# Fitting a minibinder to an acyl carrier protein

The binder covers a largely helical surface of an acyl carrier protein from Planctomycetota, where exposed hydrophobic side chains lie among acidic residues, with loops on either side. It is an 87-residue minibinder that meets this surface with two helices.

Target sequence: MALAQEEIFEKVQAALVDALGVDDDEVTRPATLVGDLGAESIDFLDIVFKLEKSFDITIPREELSPEDILTNSQYVQDGVVTADGMAELKRRMPWADLSEFEKSPRVQDFGNLLTVGDLCNYVGSKVGE

Starting binder sequence: SDEGLSPPERSFVIKNNGLKAAIEVLYEKYYKPFNEIMAYEAAGTKKGLARAKELKPIMDDYRGRFLALLAKRLKLKKKFKEWQASQ

Folding the sequences together gives this model.
Amino acid sequence: MALAQEEIFEKVQAALVDALGVDDDEVTRPATLVGDLGAESIDFLDIVFKLEKSFDITIPREELSPEDILTNSQYVQDGVVTADGMAELKRRMPWADLSEFEKSPRVQDFGNLLTVGDLCNYVGSKVGE
Amino acid sequence: SDEGLSPPERSFVIKNNGLKAAIEVLYEKYYKPFNEIMAYEAAGTKKGLARAKELKPIMDDYRGRFLALLAKRLKLKKKFKEWQASQ
Repeated sequence: MALAQEEIFEKVQAALVDALGVDDDEVTRPATLVGDLGAESIDFLDIVFKLEKSFDITIPREELSPEDILTNSQYVQDGVVTADGMAELKRRMPWADLSEFEKSPRVQDFGNLLTVGDLCNYVGSKVGE
Repeated sequence: SDEGLSPPERSFVIKNNGLKAAIEVLYEKYYKPFNEIMAYEAAGTKKGLARAKELKPIMDDYRGRFLALLAKRLKLKKKFKEWQASQ
């Protein structure tokens, strides 16, 4: 890996503090971006830009939100991700902890599953490329 | 409706909604060239890479504009939160 996990966390924490106006001690690895830190959909635009700049990486929208899976009837039925859909999400997002989402995988809850830790893991995967 | 809101609350709602709408419009205008650039760079043809280079300043302009509005909205939310705490 190109960067230590502690350095990644510190830079991600700084980006979240700057984008969301939260305190340092609110940013913990298990904290959810939406539920705990109050991120709204438009705040993710600022967060992504700050991460791209801080780590000198490019973050395509599709990598953080696999809309092609979440809108595909093979993978989603009645607003619930199918077993095939879950397998595909796990393949596309190995950096994300989907264990809680998998217990009740409603598409409407997908946007709120990401934690600070998941974001750190995503960044780690990008800088290790 | 704004009925039942104090003047500071009504002012916040109007400004916040206006900023969110403007940010969303600017983001859509940013994302179109961003997606085209990503596709051209993935394909890697000489013509496509030249086109991506032409699109980058357009994309960067929209990105700078929606990020400036995001910063403005953050200040607005912070001031409103401070006002609420003082009530």

The structures here are computed, not measured, so read every effect on binding as a prediction.

On the binder's first helix, K20 and I23 lie against target I42, while Y27 and Y31 reach target R61. On its second helix, R63, F66, L67 and L70 cover target I42, L45, D46 and F49, and R73 pairs with target E40 and D43. Each trial makes one or more swaps in the best design so far and is compared with that design.

## Around target I42, F49 and L20

Trial 1, I23Y, is expected to hurt badly. Binder I23 rests against target I42, and with tyrosine there the binder has no reliable modeled placement. A large ring with a polar tip may fit poorly in a space that suits a compact hydrocarbon.

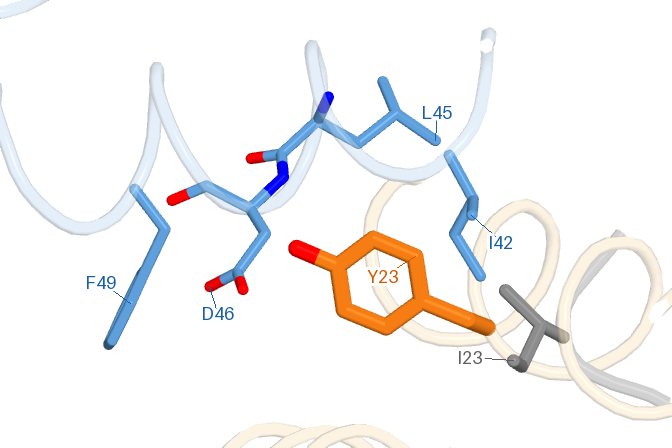
Binder swap I23Y near target I42, L45, D46 and F49, with the old side chain in gray, the new one in orange and target residues in blue. Throughout, dashed lines are the polar contacts of just the one model drawn; the description keeps to bonds found in a majority of the models.

In trial 2, R63K leaves predicted binding about the same. Lysine keeps the arginine's contact with target F49 but gives up its salt bridge to target E52, which suggests that this charge pair adds little.

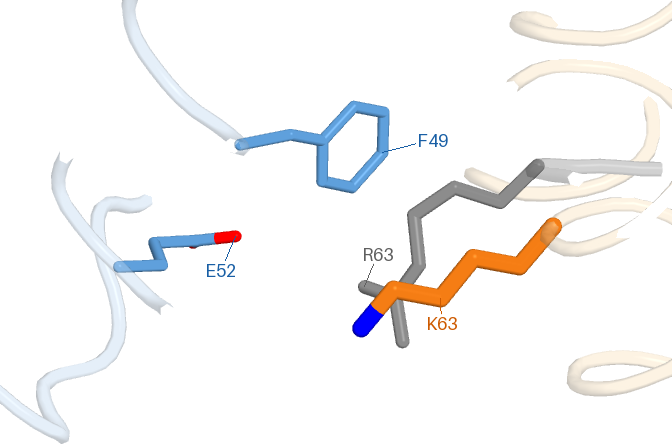
Binder swap R63K beside target F49 and E52.

E24P, in trial 3, makes no clear predicted difference. The binder's glutamate only grazes target I42, whereas proline sits against it. Proline lacks the backbone hydrogen that helices use for bonding, so a cost to the helix could offset the closer fit.

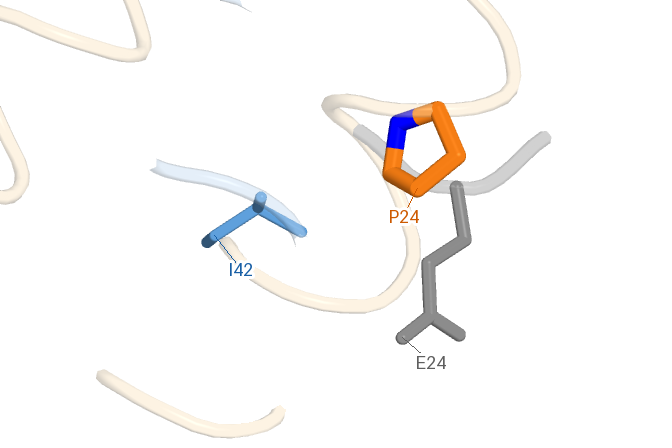
Binder swap E24P next to target I42.

Trial 4 tests L74Y, and the prediction holds level. Leucine skims target residues D18 to G21, while the larger tyrosine settles on D18. Binder K77 gains a salt bridge to target D43 as binder L70 leaves target I42, changes that may cancel. The starting design remains the best so far.

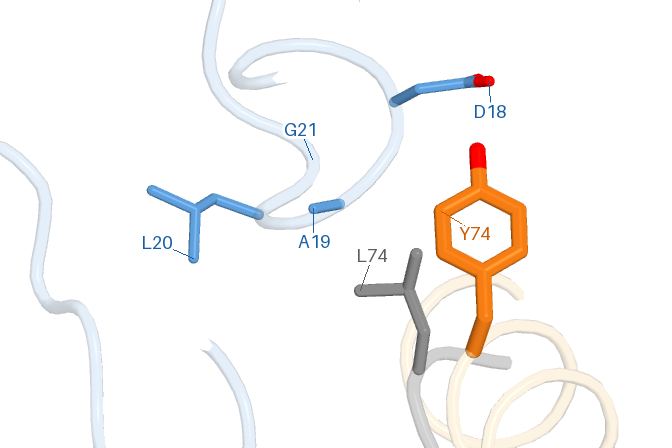
Binder swap L74Y with target D18, A19, L20 and G21.

R63Q brings a predicted gain in trial 5. Like lysine, glutamine stays against target F49 without the salt bridge to target E52, so the contacts alone do not explain its advantage. A shorter, uncharged side chain may be easier to shield from water beside the aromatic ring. R63Q is carried forward.

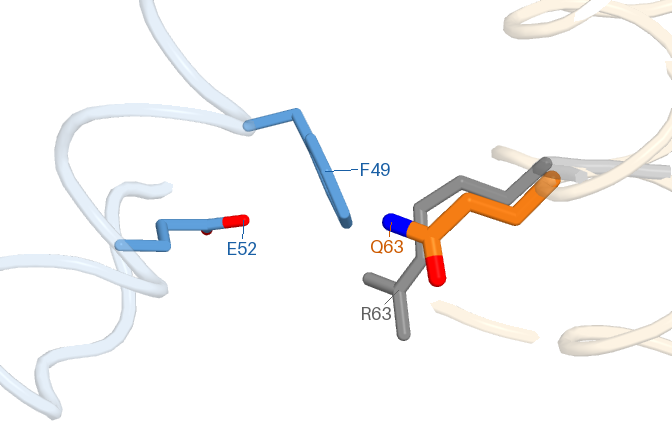
Binder swap R63Q beside target F49 and E52.

## The rim of the interface

Trial 6 combines K20V+L74A, for a predicted loss. Valine keeps the lysine's contact with target I42 but cannot pair with target E40, and alanine gives up the contact that L74 now makes with target L20. Binder L70 also leaves target I42. New links from binder K77 to target D43 and from binder K81 to the backbone of target G21 apparently fail to compensate. Neither swap can be blamed alone.

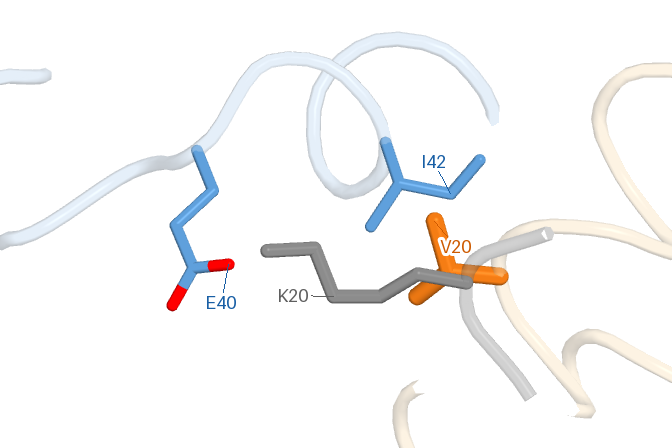
Binder swap K20V, one of the pair, near target E40 and I42.

Y31N is expected neither to help nor to hurt in trial 7. The tyrosine lies against target R61, while the shorter asparagine makes no lasting contact. In this design, the ring seems dispensable.

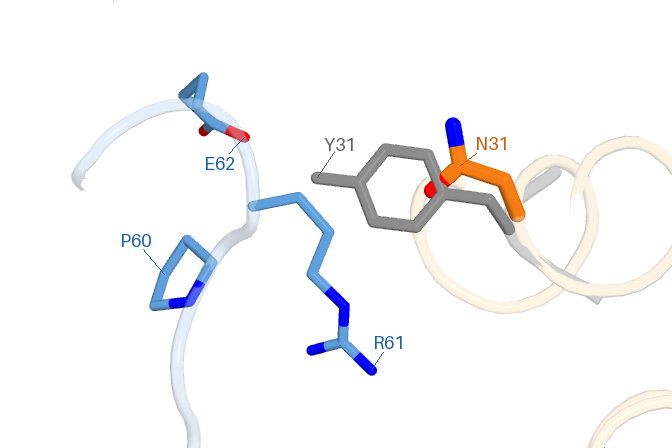
Binder swap Y31N alongside target P60, R61 and E62.

In trial 8, Y27G+L74A is expected to hurt. Glycine removes the tyrosine's contacts with target L45 and R61, and alanine only brushes target D18 and A19 where leucine meets L20. The binder shifts, its K81 pairing with target E26 and its L70 losing target I42. Both pairs containing L74A rank lower, which casts suspicion on that swap without isolating it.

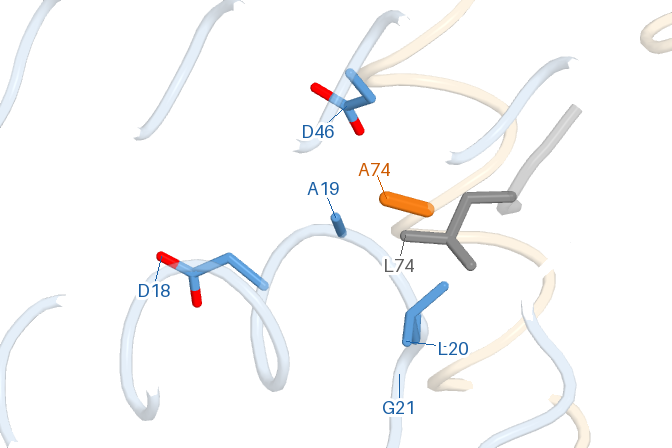
Binder swap L74A with target D18 to G21 and D46.

## Along the target helix from I42 to F49

Trial 9, L67K+K77E, gives a large predicted loss. Binder L67 lies on target D46 and F49, and binder K77 sits at the fringe of target E40 and D43, but the variant finds no dependable docked position. Lysine puts a charge beside an aromatic ring, and glutamate brings an acid toward other acids. Either could be responsible.

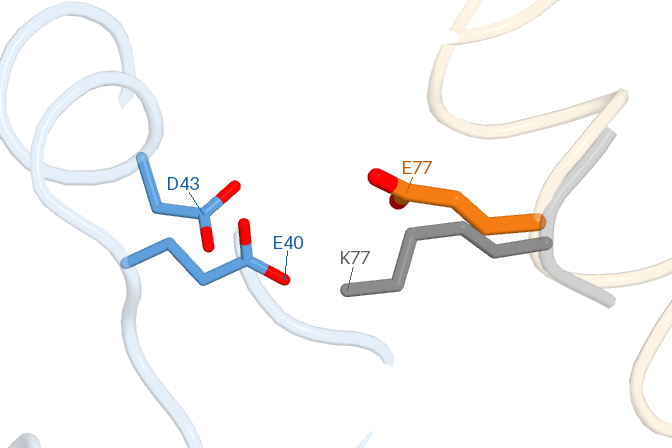
Binder swap K77E near target E40 and D43, with the variant laid onto the earlier design's pose.

With Y27W+L70H, trial 10 shows a steep predicted loss. Binder Y27 touches target L45 and R61, and binder L70 touches target I42 and D46. After the swaps, the complex is too uncertain for contacts to be read. Tryptophan may crowd the interface, the more polar histidine may replace leucine poorly, or both.

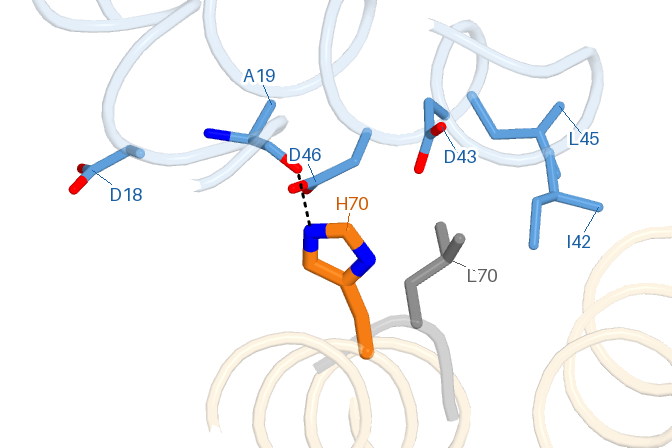
Binder swap L70H among target D18, A19, I42, D43, L45 and D46.

I23F is expected to hurt in trial 11. Phenylalanine keeps the contact with target I42 and extends to L45, but the binder moves: its L70 comes off target I42 and its K77 pairs with target D43. Together with I23Y, this suggests that an aromatic ring is too bulky here. Touching more of the target need not mean fitting it better.

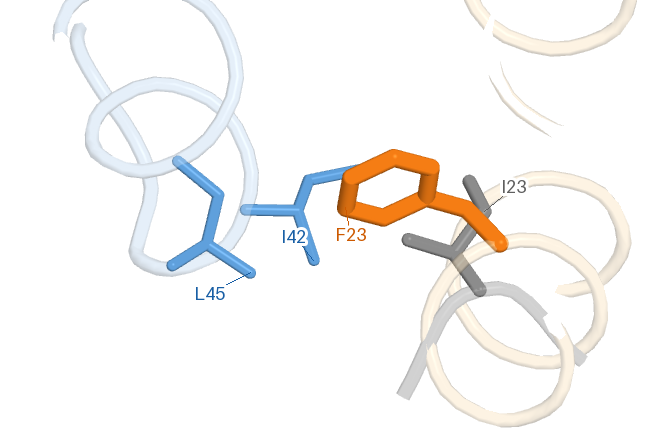
Binder swap I23F against target I42 and L45.

Trial 12 makes E24N+L74V, with little predicted effect. Binder E24 rests on target I42 in the best design so far, and asparagine loosens that contact. Valine meets target A19 in place of L20, while binder K78 reaches target G21 and binder K81 pairs with target E26. The exchange looks roughly even, and the design carrying only R63Q stays in place.

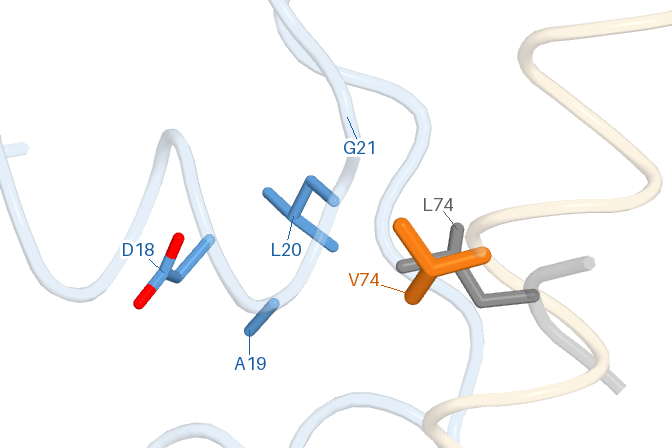
Binder swap L74V with target D18, A19, L20 and G21.

In trial 13, K20V+E24S is expected to help. Valine holds on to target I42 without the lysine's salt bridge to target E40, and serine makes only glancing contact with I42. A compact hydrophobic group may suit that isoleucine, and removing a glutamate may ease repulsion from an acidic surface. The credit belongs to the pair, and both swaps are carried forward.

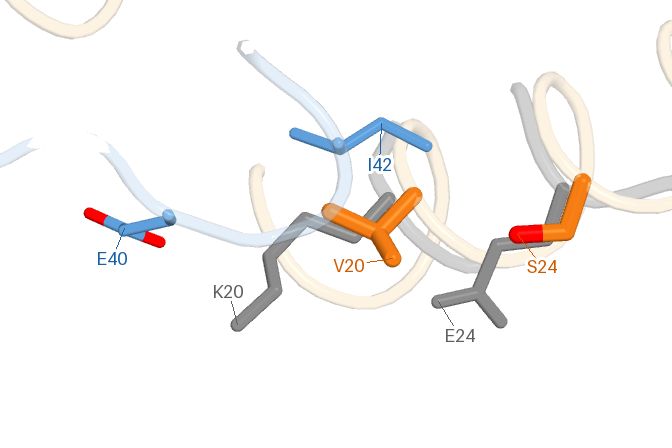
Binder swaps K20V+E24S near target E40 and I42.

## Target L45 and the loop from T58 to R61

Trial 14 takes Y27G alone and yields a large predicted gain. The tyrosine spans target L45 and R61, whereas glycine hardly reaches L45. Other binder residues take over: Y31 and F66 now meet target L45, and F34 meets target P60. Binder Y31 gives up a hydrogen bond to the backbone of target R61, and binder L70 leaves target L45.

Glycine usually destabilizes a helix, but here removing the ring probably lets its neighbors seat more closely. The loss in trial 8 may therefore reflect L74A or the different residues at binder positions 20 and 24. Y27G joins the best design so far.

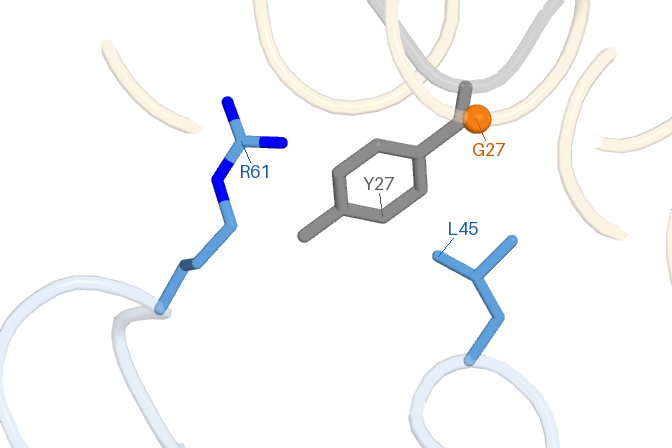
Binder swap Y27G beside target L45 and R61.

Y31S, in trial 15, is expected to hurt severely. The tyrosine now lies across target L45 and R61, and serine only skims L45. Binder E28 loses its salt bridge to target R61, and binder F34 leaves target T58 and P60, although binder Y30 and M38 pick up target L45 and T58, respectively. The contrast with Y31N suggests that this ring matters once Y27 is gone, though serine and asparagine are not equivalent tests.

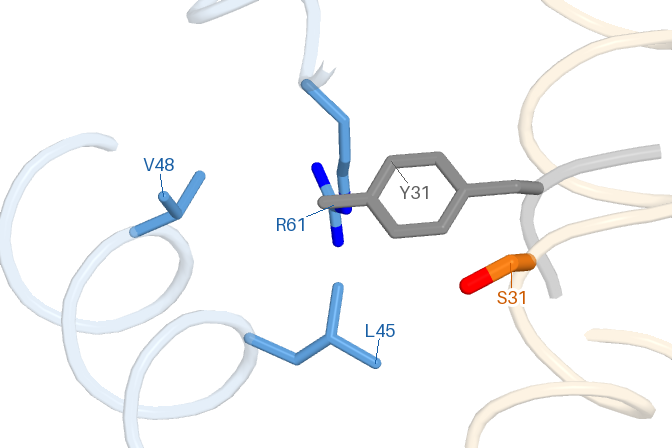
Binder swap Y31S with target L45, V48 and R61.

For E28Q, trial 16 shows a predicted loss. Binder E28 forms a salt bridge with target R61, while glutamine holds no stable contact. Because the two side chains are close in size, the charge is the likely source of the difference.

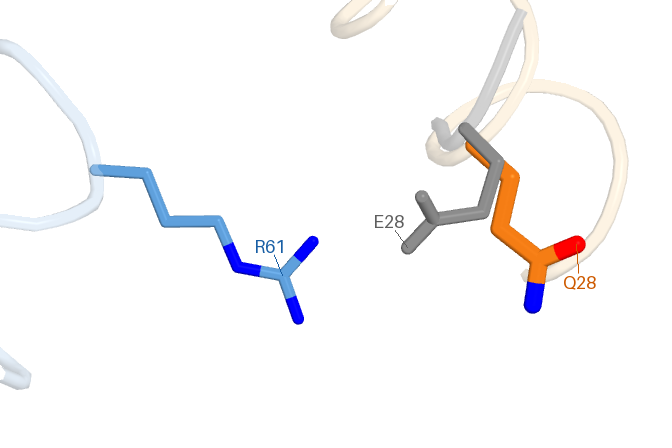
Binder swap E28Q next to target R61.

Trial 17 introduces F66K, at a heavy predicted loss. The phenylalanine covers target L45, and the lysine variant cannot be placed with confidence. A leucine surface offers nothing to repay a charged group for leaving water, which probably explains the result.

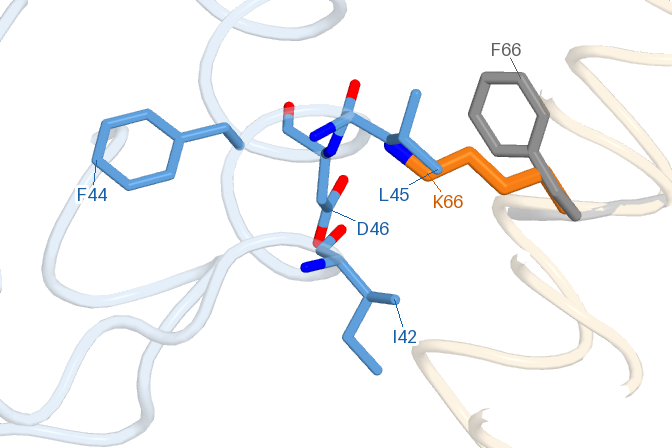
Binder swap F66K near target I42, F44, L45 and D46, with the variant overlaid on the earlier design's pose.

F34I is expected to hurt greatly in trial 18. Binder F34 rests on target T58 and P60, and with isoleucine no trustworthy arrangement emerges. Being hydrophobic seems insufficient here: a flat ring can stack against proline in a way that a shorter, branched side chain cannot.

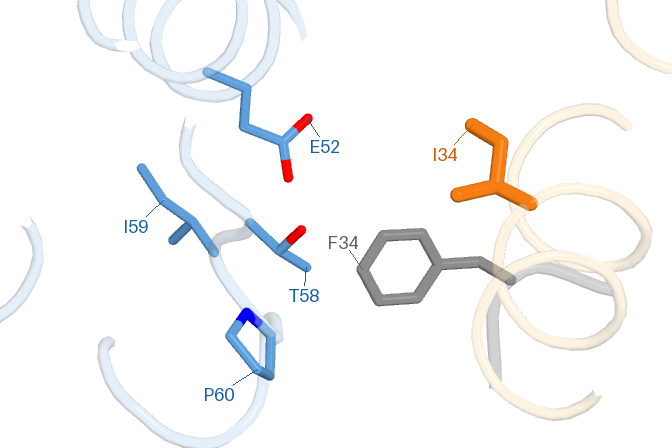
Binder swap F34I alongside target E52, T58, I59 and P60.

Trial 19 pairs R65Q+L70F, and the predicted loss is large. Neither residue at binder position 65 keeps contact with the target. At position 70, leucine meets target I42 and D46, while phenylalanine meets L45, D46 and F49. Binder Y30 and F66 also reach target F49, but binder E28 loses target R61 and binder L67 loses target D46. The larger ring plausibly disrupts the fit, though an effect of R65Q on the binder itself cannot be excluded.

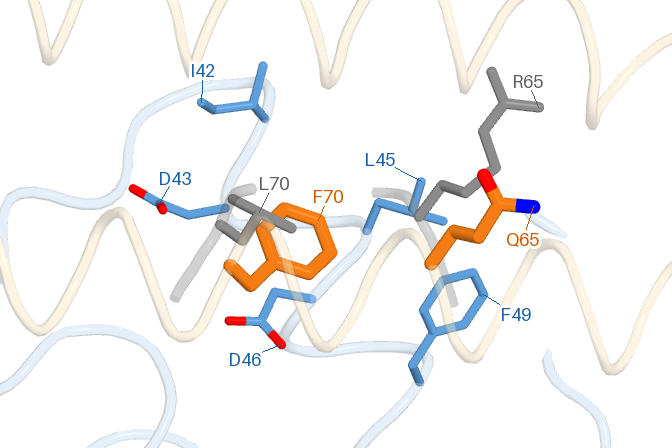
Binder swaps R65Q+L70F with target I42, D43, L45, D46 and F49.

## What this surface asks of a binder

The best design overall is that of trial 14, which carries K20V+E24S+Y27G+R63Q. It shows a large predicted gain over the start, and its interface is modeled with confidence.

Final binder sequence: SDEGLSPPERSFVIKNNGLVAAISVLGEKYYKPFNEIMAYEAAGTKKGLARAKELKPIMDDYQGRFLALLAKRLKLKKKFKEWQASQ

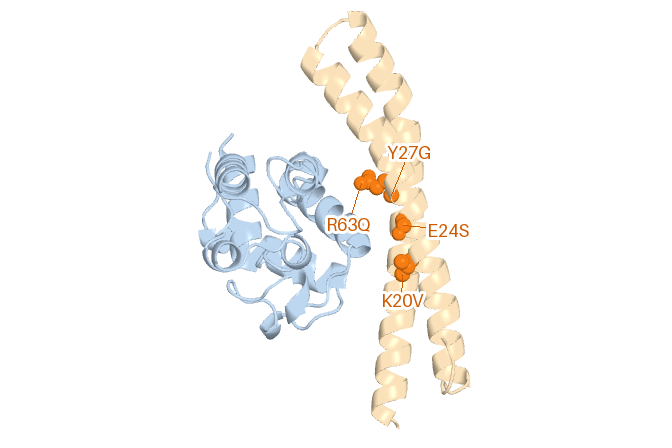
The whole final complex, with the target in pale blue, the binder in pale orange and side chains that differ from the start as orange spheres.

The predictions favor a hydrophobic center with side chains sized to fit. Aliphatic binder residues V20, I23 and L70 gather around target I42, while binder L67 and a neutral Q63 cover target F49. Aromatic rings suit target L45 and the nearby loop: binder F66 on L45, Y31 across L45 and R61, and F34 on T58 and P60, with binder M38 also touching that proline. In this setting, glycine at binder position 27 appears to give those rings room to settle.

Around that center, the modeled interface matches charges, with binder E28 facing target R61, binder R73 facing target E40 and D43, and binder K77 facing E40. Salt bridges from binder positions 20 and 63 seem unnecessary, and position 24 tolerates several side chains.

The predictions argue against an aromatic ring at binder position 23, lysine at 66, neutralizing E28, or removing the rings at 31 and 34 from the final design. Larger rings at 27, rings at 70, lysine at 67, alanine at 74 and an acid at 77 also deserve caution, although the evidence against them comes only from paired swaps.